Review of a minibinder against Janthinobacterium immunity protein 50

The target was immunity protein 50 of a polymorphic toxin system from Janthinobacterium.

Target sequence: MHVFSIGDTNFEVDVAKSRISLAARADGMREINIRIEADDDVFMRLTEDDDAPWSWALYPPSFILQGLLVAGADAAPVHMLAVDASCTEGECSLYMMDYHDVAELRLVELSSQRLALAGKVDFFGSSLPFAIDMPRMV

Starting minibinder sequence: MSFIFDKRFHNDPKKRKLRHKVLEELAAEAKKLIKEVKDEEELDKEIIEEVFKLLEKYNLPSDDFFFMYEILRSFVKFFRRQ

Co-folded model of the target and the binder:
């Protein structure tokens, strides 16, 4: 099972549509760019019932992390990184009909085998737990 | 035609900005309605009235009515559970 959870709901990951890159930069940093897409079929099942908590959503969520800079010159795994505005040059957002800020983000693991991250999302004033745990396809 | 809730236009800058404003208003109204309205028939009438107000306020086509109605109704249910 691939995890894309918001609150107590797992939308699951569409691994084939998701992209993860970790690239060396000339300044000695590595740049991480992540776009994770939720599974369309799981979303349809989770939102089929008008009384389901996410029935207001018209399409599955996605997560975008652009320009996360980490030290290191090789393909070594990245662990336990606290992610904030000082660490990223681009967007760090959960998209669910609108862009939502992600806070307390930790990159639990980014390796050749796995992406795991955890944090919280501000959803119109409600702070919900947020997590992704998936195999890395590229 | 606005189609601000259409997935094909989720990255359109003008539609994204307008969608953000409308969603914020719908969420705020949902939270207000939970506190102020207890009768389900009255709740549905208030939802319909607010959607029409927002369509007018933002000069949105009537085609957006269905989506805004369903979103506001669903927000009420969502925030009640929180």
């Amino acid at each position: 099972m691939h995890v894309f959870s918001i609150g107590d709901t797992n939308f699951e990951v569409d691994v084939a549509k998701s992209r993860i890159s970790l690239a060396a930069r000339a300044d000695g940093m590595r740049e991480i760019n992540i776009r994770i897409e939720a599974d369309d079929d799981v979303f349809m099942r989770l939102t089929e019932d008008d009384d389901a908590p996410w029935s207001w959503a018209l399409y599955p969520p996605s997560f975008i992390l652009q320009g996360l800079l980490v030290a290191g010159a090789d393909a070594a795994p990245v662990h336990m990184l606290a992610v904030d505005a000082s660490c990223t040059e681009g967007e760090c957002s959960l998209y669910m009909m609108d862009y939502h800020d992600v806070a307390e983000l930790r990159l639990v693991e980014l390796s050749s085998q796995r992406l795991a991250l955890a944090g919280k999302v501000d959803f119109f004033g409600s702070s919900l737990p947020f997590a992704i745990d998936m195999p890395r396809m590229v | 035609m606005s189609f601000i809730f259409d997935k094909r236009f989720h990255n359109d800058p003008k539609k994204r900005k307008l969608r953000h404003k409308v969603l914020e208003e719908l969420a705020a109204e949902a939270k207000k309605l939970i506190k102020e309205v207890k009768d389900e028939e009255e709740l549905d009438k208030e939802i319909i009235e607010e959607v029409f107000k927002l369509l007018e306020k933002y000069n949105l086509p009537s085609d957006d009515f269905f989506f805004m109605y369903e979103i506001l109704r669903s927000f009420v249910k969502f925030f009640r559970r929180q």

All structures and binding effects described here came from computation, not from measurement.

The first variant made the change A27L in the starting design, which served as the initial reference, and the modelled interaction got weaker. In the reference, A27 on the binder's first helix lay against target F124. The leucine variant could not be placed reliably on the target, so its contacts were unknown, but the space beside that ring may have been too tight for a larger side chain.

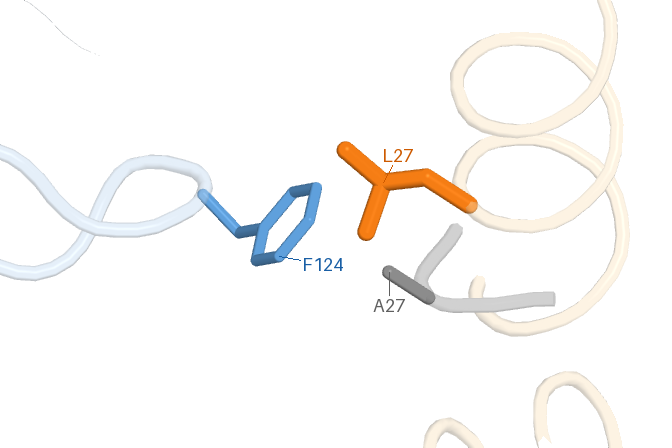
A27L beside target F124, with the old side chain in gray, the new one in orange and the target in blue. Here and below, any dashes link polar atoms that lie close in one sampled model; the description keeps to bonds found in a majority of the models.

F79H, on the binder's third helix, was predicted to be damaging. F79 had also rested against target F124, and no dependable arrangement emerged with histidine. A smaller, more polar ring was probably a poorer partner for this hydrophobic spot.

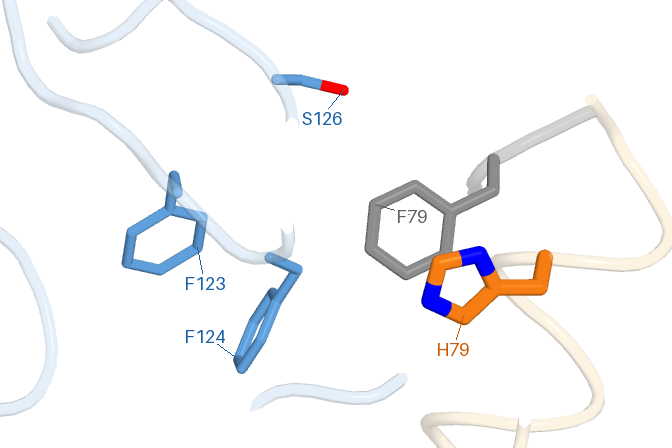
F79H with target residues F123, F124 and S126.

The change K31E was expected to hurt binding. From the first helix, K31 had made a hydrogen bond to the backbone of target F124. The variant's binding geometry was uncertain, but a charged glutamate cannot donate a hydrogen bond as lysine can, which could account for the result.

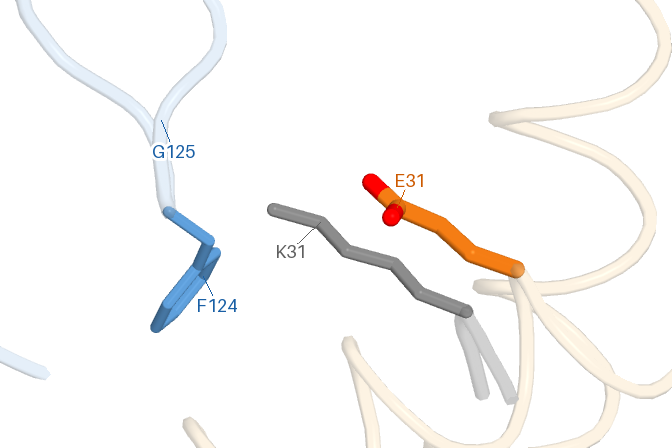
K31E near target F124 and G125.

With L23V/Q82L, the modelled interaction weakened. Binder L23, on the first helix, had sat against target M97 and F124, while Q82 at the end of the chain only grazed target S126 and L128. The model did not settle on a clear complex. Valine has a shorter reach than leucine and is less suited to helices, making it a plausible cause, though neither change was tested alone.

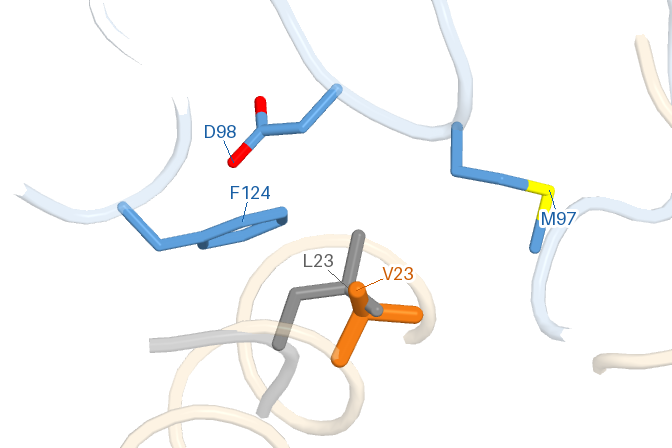
L23V with target M97, D98 and F124.

K31A/S74Q was predicted to damage binding. Alanine could not supply the hydrogen bond from binder position 31 to target F124. On the third helix, S74 had hydrogen-bonded to target S55 and nestled against W56, where glutamine may have been too long. With no trustworthy placement for this variant, either change or both could have been responsible.

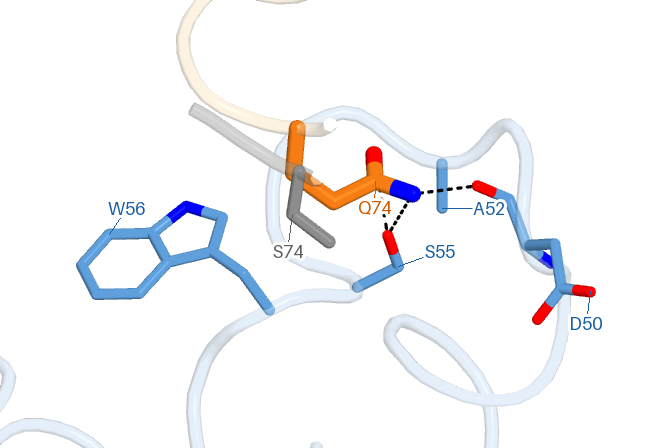
S74Q among target D50, A52, S55 and W56.

The pair H20K/L23W, both on the first helix, gave a weaker modelled interaction. Binder H20 had touched target D98 and hydrogen-bonded to it, close to where L23 met target M97 and F124. Lysine might have lost that geometry despite its complementary charge, and tryptophan might have crowded the site. The complex was too uncertain to check either idea.

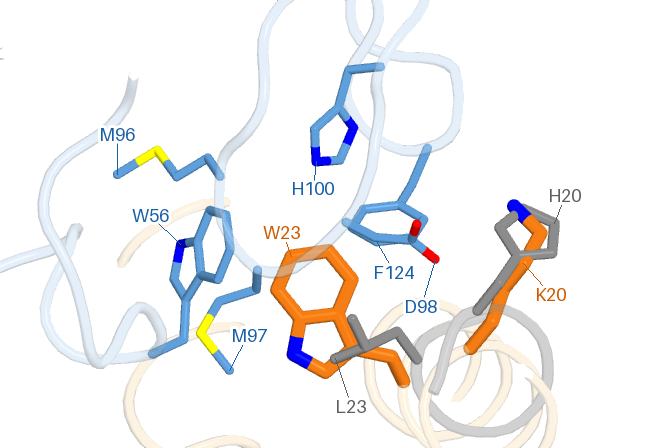
H20K/L23W with target W56, M96, M97, D98, H100 and F124.

K31Y was predicted to be tolerated, doing about as well as the reference, and was not carried forward. Like lysine, tyrosine at this first-helix position formed a hydrogen bond to the backbone of target F124. Taken with K31E, this suggested that the position needed a hydrogen-bond donor with enough reach, and that positive charge was dispensable.

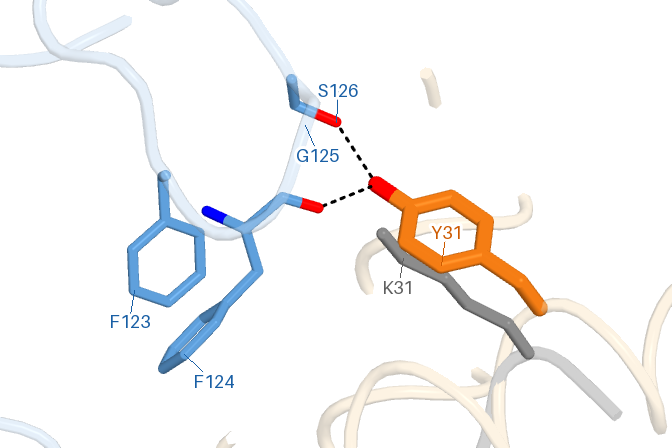
K31Y alongside target F123, F124, G125 and S126.

L23K/F78S was expected to hurt. On the binder's third helix, F78 had lain against target P53, W54 and F123, a group of rings that serine would scarcely cover. L23K meanwhile put a charge where leucine had met target M97 and F124. Both changes plausibly gave up hydrophobic contact, although how the variant would sit remained unresolved.

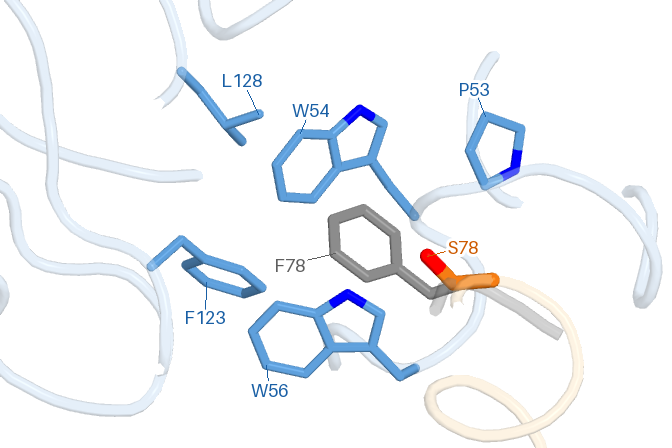
F78S with target P53, W54, W56, F123 and L128, the variant overlaid on the earlier design's pose.

For R16I/F78T, the modelled interaction was weaker than the reference. R16, on the first helix, had leaned against target Y99, and isoleucine removed both its length and its charge. Threonine at binder position 78 offered little surface to the target's rings. No reliable complex was obtained. Both variants that replaced F78 were consistent with a need for a large hydrophobic residue there, but each carried another change.

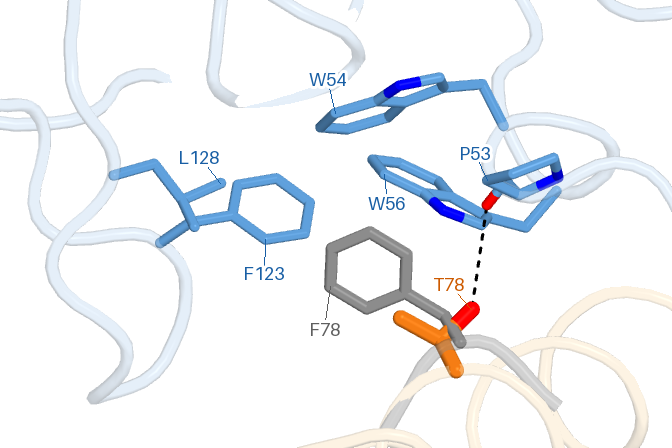
F78T with target P53, W54, W56, F123 and L128.

F67Y/F75L, both on the third helix, was predicted to be advantageous and became the reference. Y67 kept the contact with target L58, and L75 kept those with target W56 and F124. Elsewhere, binder F78 gained contact with target W56, while binder L23 lost contact with target F124. The smaller leucine may have let neighboring rings settle differently, and tyrosine added a hydroxyl capable of hydrogen bonding. The contacts did not clearly explain the gain, however, and neither change could be credited separately.

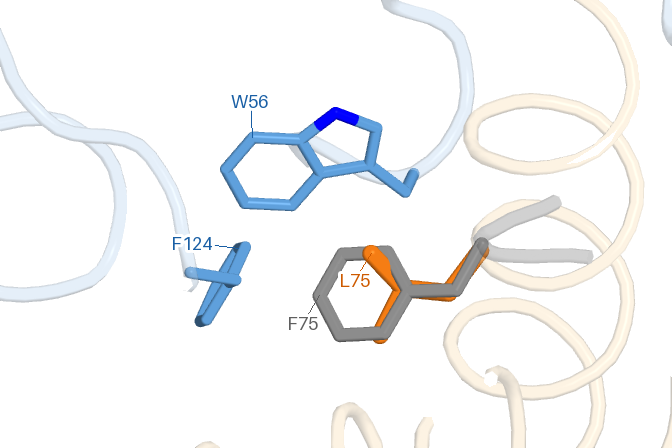
F75L next to target W56 and F124.

Adding E24L to this reference weakened the modelled interaction. E24, on the first helix, had been close to the likewise negative target D98, so removing its charge might have seemed useful. Yet leucine only brushed target F124, and neighboring binder L23 lost its contact with target D98. Any relief of repulsion was apparently outweighed, perhaps by poorer local packing.

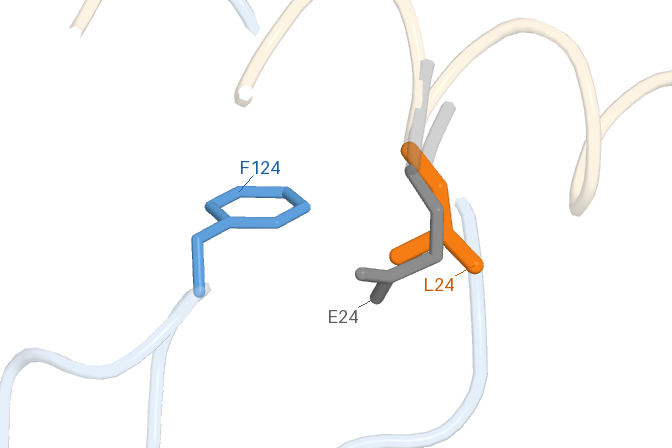
E24L near target F124.

D6P, in the loop before the binder's first helix, was expected to hurt binding. D6 had no consistent contact with the target, and proline made only a glancing one with target Y59. Binder F9 replaced H10 against target Y95, and hydrogen bonds were lost from binder N11 to target Y99 and from binder R19 to target Y95. Proline restricts the backbone, so it probably reshaped a loop that positioned other interface residues.

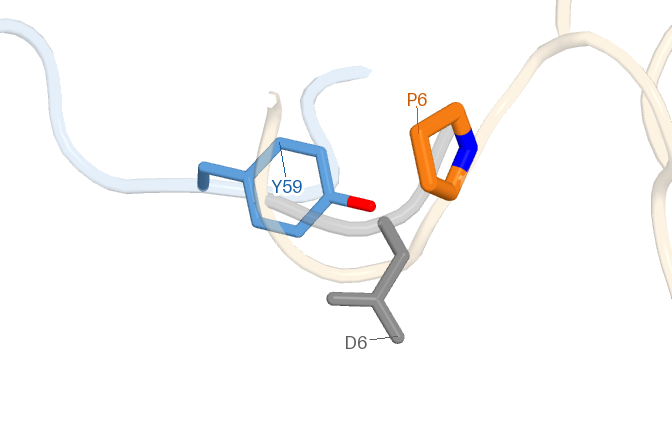
D6P beside target Y59.

With I71A, the modelled interaction became much stronger, and the change joined F67Y/F75L in the reference. I71, on the third helix, had only skimmed target W56, L58 and M97, whereas alanine settled against M97. New contacts formed between binder H10 and target Y59, binder L23 and target F124, and binder F66 and target A57. The gain came even though binder F5 left target M97 and binder R19 lost its hydrogen bonds to target Y95 and the M97 backbone. A likely reading was that the branched isoleucine had obstructed a closer fit, which the small, helix-favoring alanine allowed.

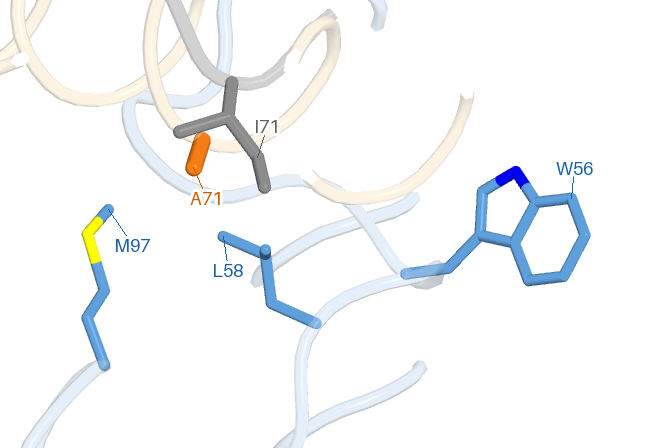
I71A with target W56, L58 and M97.

R19N, on the first helix, was predicted to be severely damaging. In the reference, R19 now made only marginal contact with target Y99. Asparagine formed a hydrogen bond to the backbone of target M97, but the binder shifted. Its L23, A71 and S74 came against target W56, while F5 lost a backbone hydrogen bond to target Y59, F66 left target A57 and Y67 left target Y59. The new bond seemed to come at the cost of a better overall placement.

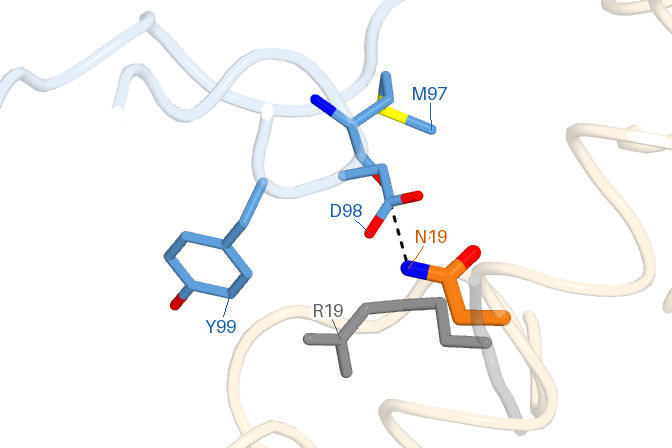
R19N near target M97, D98 and Y99.

R16K/R73D made the modelled interaction much weaker. R16 on the first helix had formed a salt bridge with target E91 and rested on Y99, and R73 on the third had paired with target D50. Neither replacement held a lasting contact. Binder E70 also lost its hydrogen bond to target S55, and binder F66 and Y67 parted from target A57 and Y59. Aspartate was probably repelled by D50, and lysine may have lacked arginine's reach and flat charged group, but their shares of the loss could not be separated.

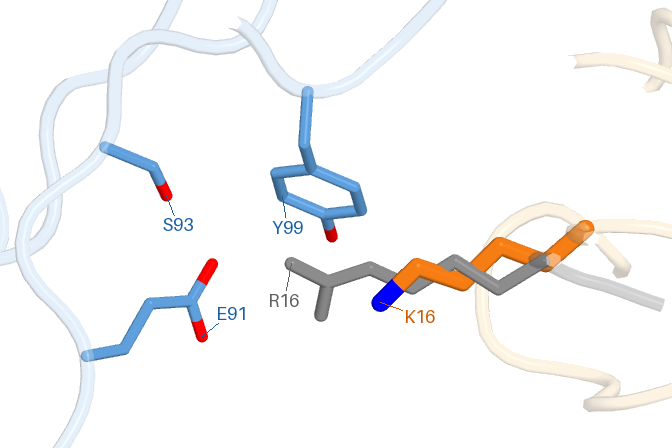
R16K with target E91, S93 and Y99.

K7R, in the binder's opening loop, was expected to hurt greatly. K7 had lain along target Y59 and made a backbone hydrogen bond to it. Arginine kept the packing but not the bond. The salt bridge from binder R16 to target E91 also disappeared, as did the contacts of binder F66 and Y67 with target A57 and Y59. Although the charge was conserved, the bulkier tip may have disturbed the fit around Y59.

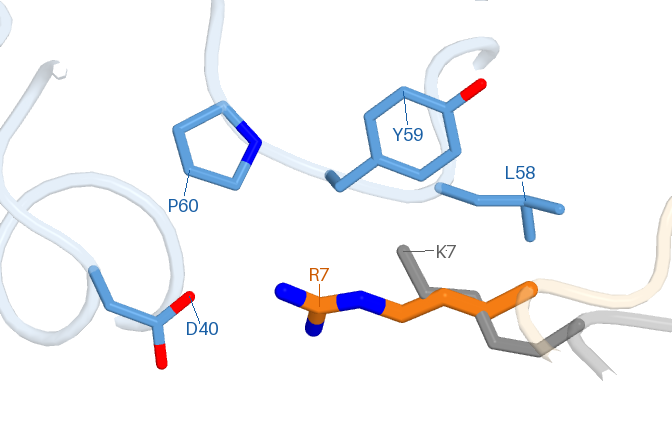
K7R with target D40, L58, Y59 and P60, the old binder overlaid on the new pose.

The combination K7R/F79Y gave a far weaker modelled interaction than the reference. Here R7 kept both the packing and the backbone hydrogen bond with target Y59. On the third helix, F79 had only lightly touched target F124 and S126, and tyrosine added a hydrogen bond to the F124 backbone. Even so, binder F66, Y67 and E70 lost their respective contacts with target A57, Y59 and S55, the last a hydrogen bond. F79Y thus did not rescue K7R, and its own effect was unknown. What the K7R variants shared was lost packing on A57 and Y59, a likelier explanation than the backbone bond at binder position 7.

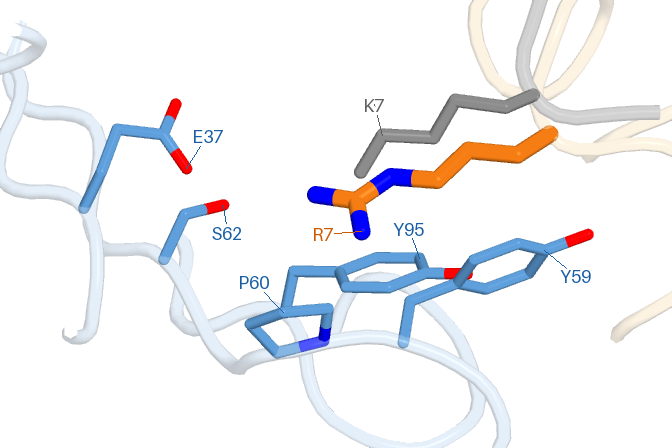
K7R with target E37, Y59, P60, S62 and Y95.

The best design overall carried F67Y/I71A/F75L, all on the third helix. Its complex was modelled with confidence, and it was predicted to bind much more strongly than the starting design.

Final sequence: MSFIFDKRFHNDPKKRKLRHKVLEELAAEAKKLIKEVKDEEELDKEIIEEVFKLLEKYNLPSDDFFYMYEALRSLVKFFRRQ

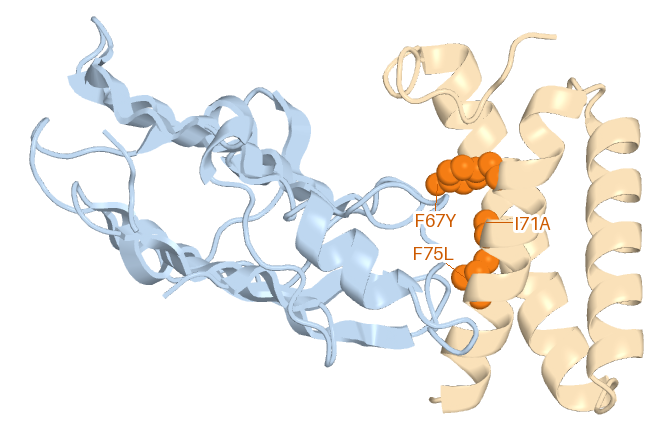
The whole final complex, with the target in pale blue, the binder in pale orange and the side chains that differ from the start as orange spheres.

The predictions favored a binder that covered target M97, F123 and F124 with small or medium hydrophobic side chains: L23 and A27 from the first helix, and A71 and L75 from the third. The clearest evidence on size came from positions 27 and 71, where alanine did better than a larger aliphatic residue. Aromatic residues suited the flanks of this patch, with binder F78 against target W54, F123, S126 and L128, and binder Y67 against target L58 and Y59 while hydrogen-bonding to Y95. Support for L23, Y67, L75 and F78 came only from paired changes.

Around that core, the predictions favored a long hydrogen-bond donor, lysine or tyrosine, at binder position 31 for the backbone of target F124. The best design also kept arginines at 16 and 73 opposite target E91 and D50, H20 at target D98, and E70 and S74 at target S55, though none of these was tested alone. Its opening loop met target Y59 through F5, K7 and H10, and did better with lysine than arginine at position 7.

The single changes that the predictions argued against were proline at binder position 6, arginine at 7, asparagine at 19, leucine at 24 or 27, glutamate at 31 and histidine at 79. Every large predicted loss came with binder F66 and Y67 leaving target A57 and Y59, even when a new hydrogen bond formed elsewhere. The predictions therefore favored preserving that packing over adding an isolated polar contact.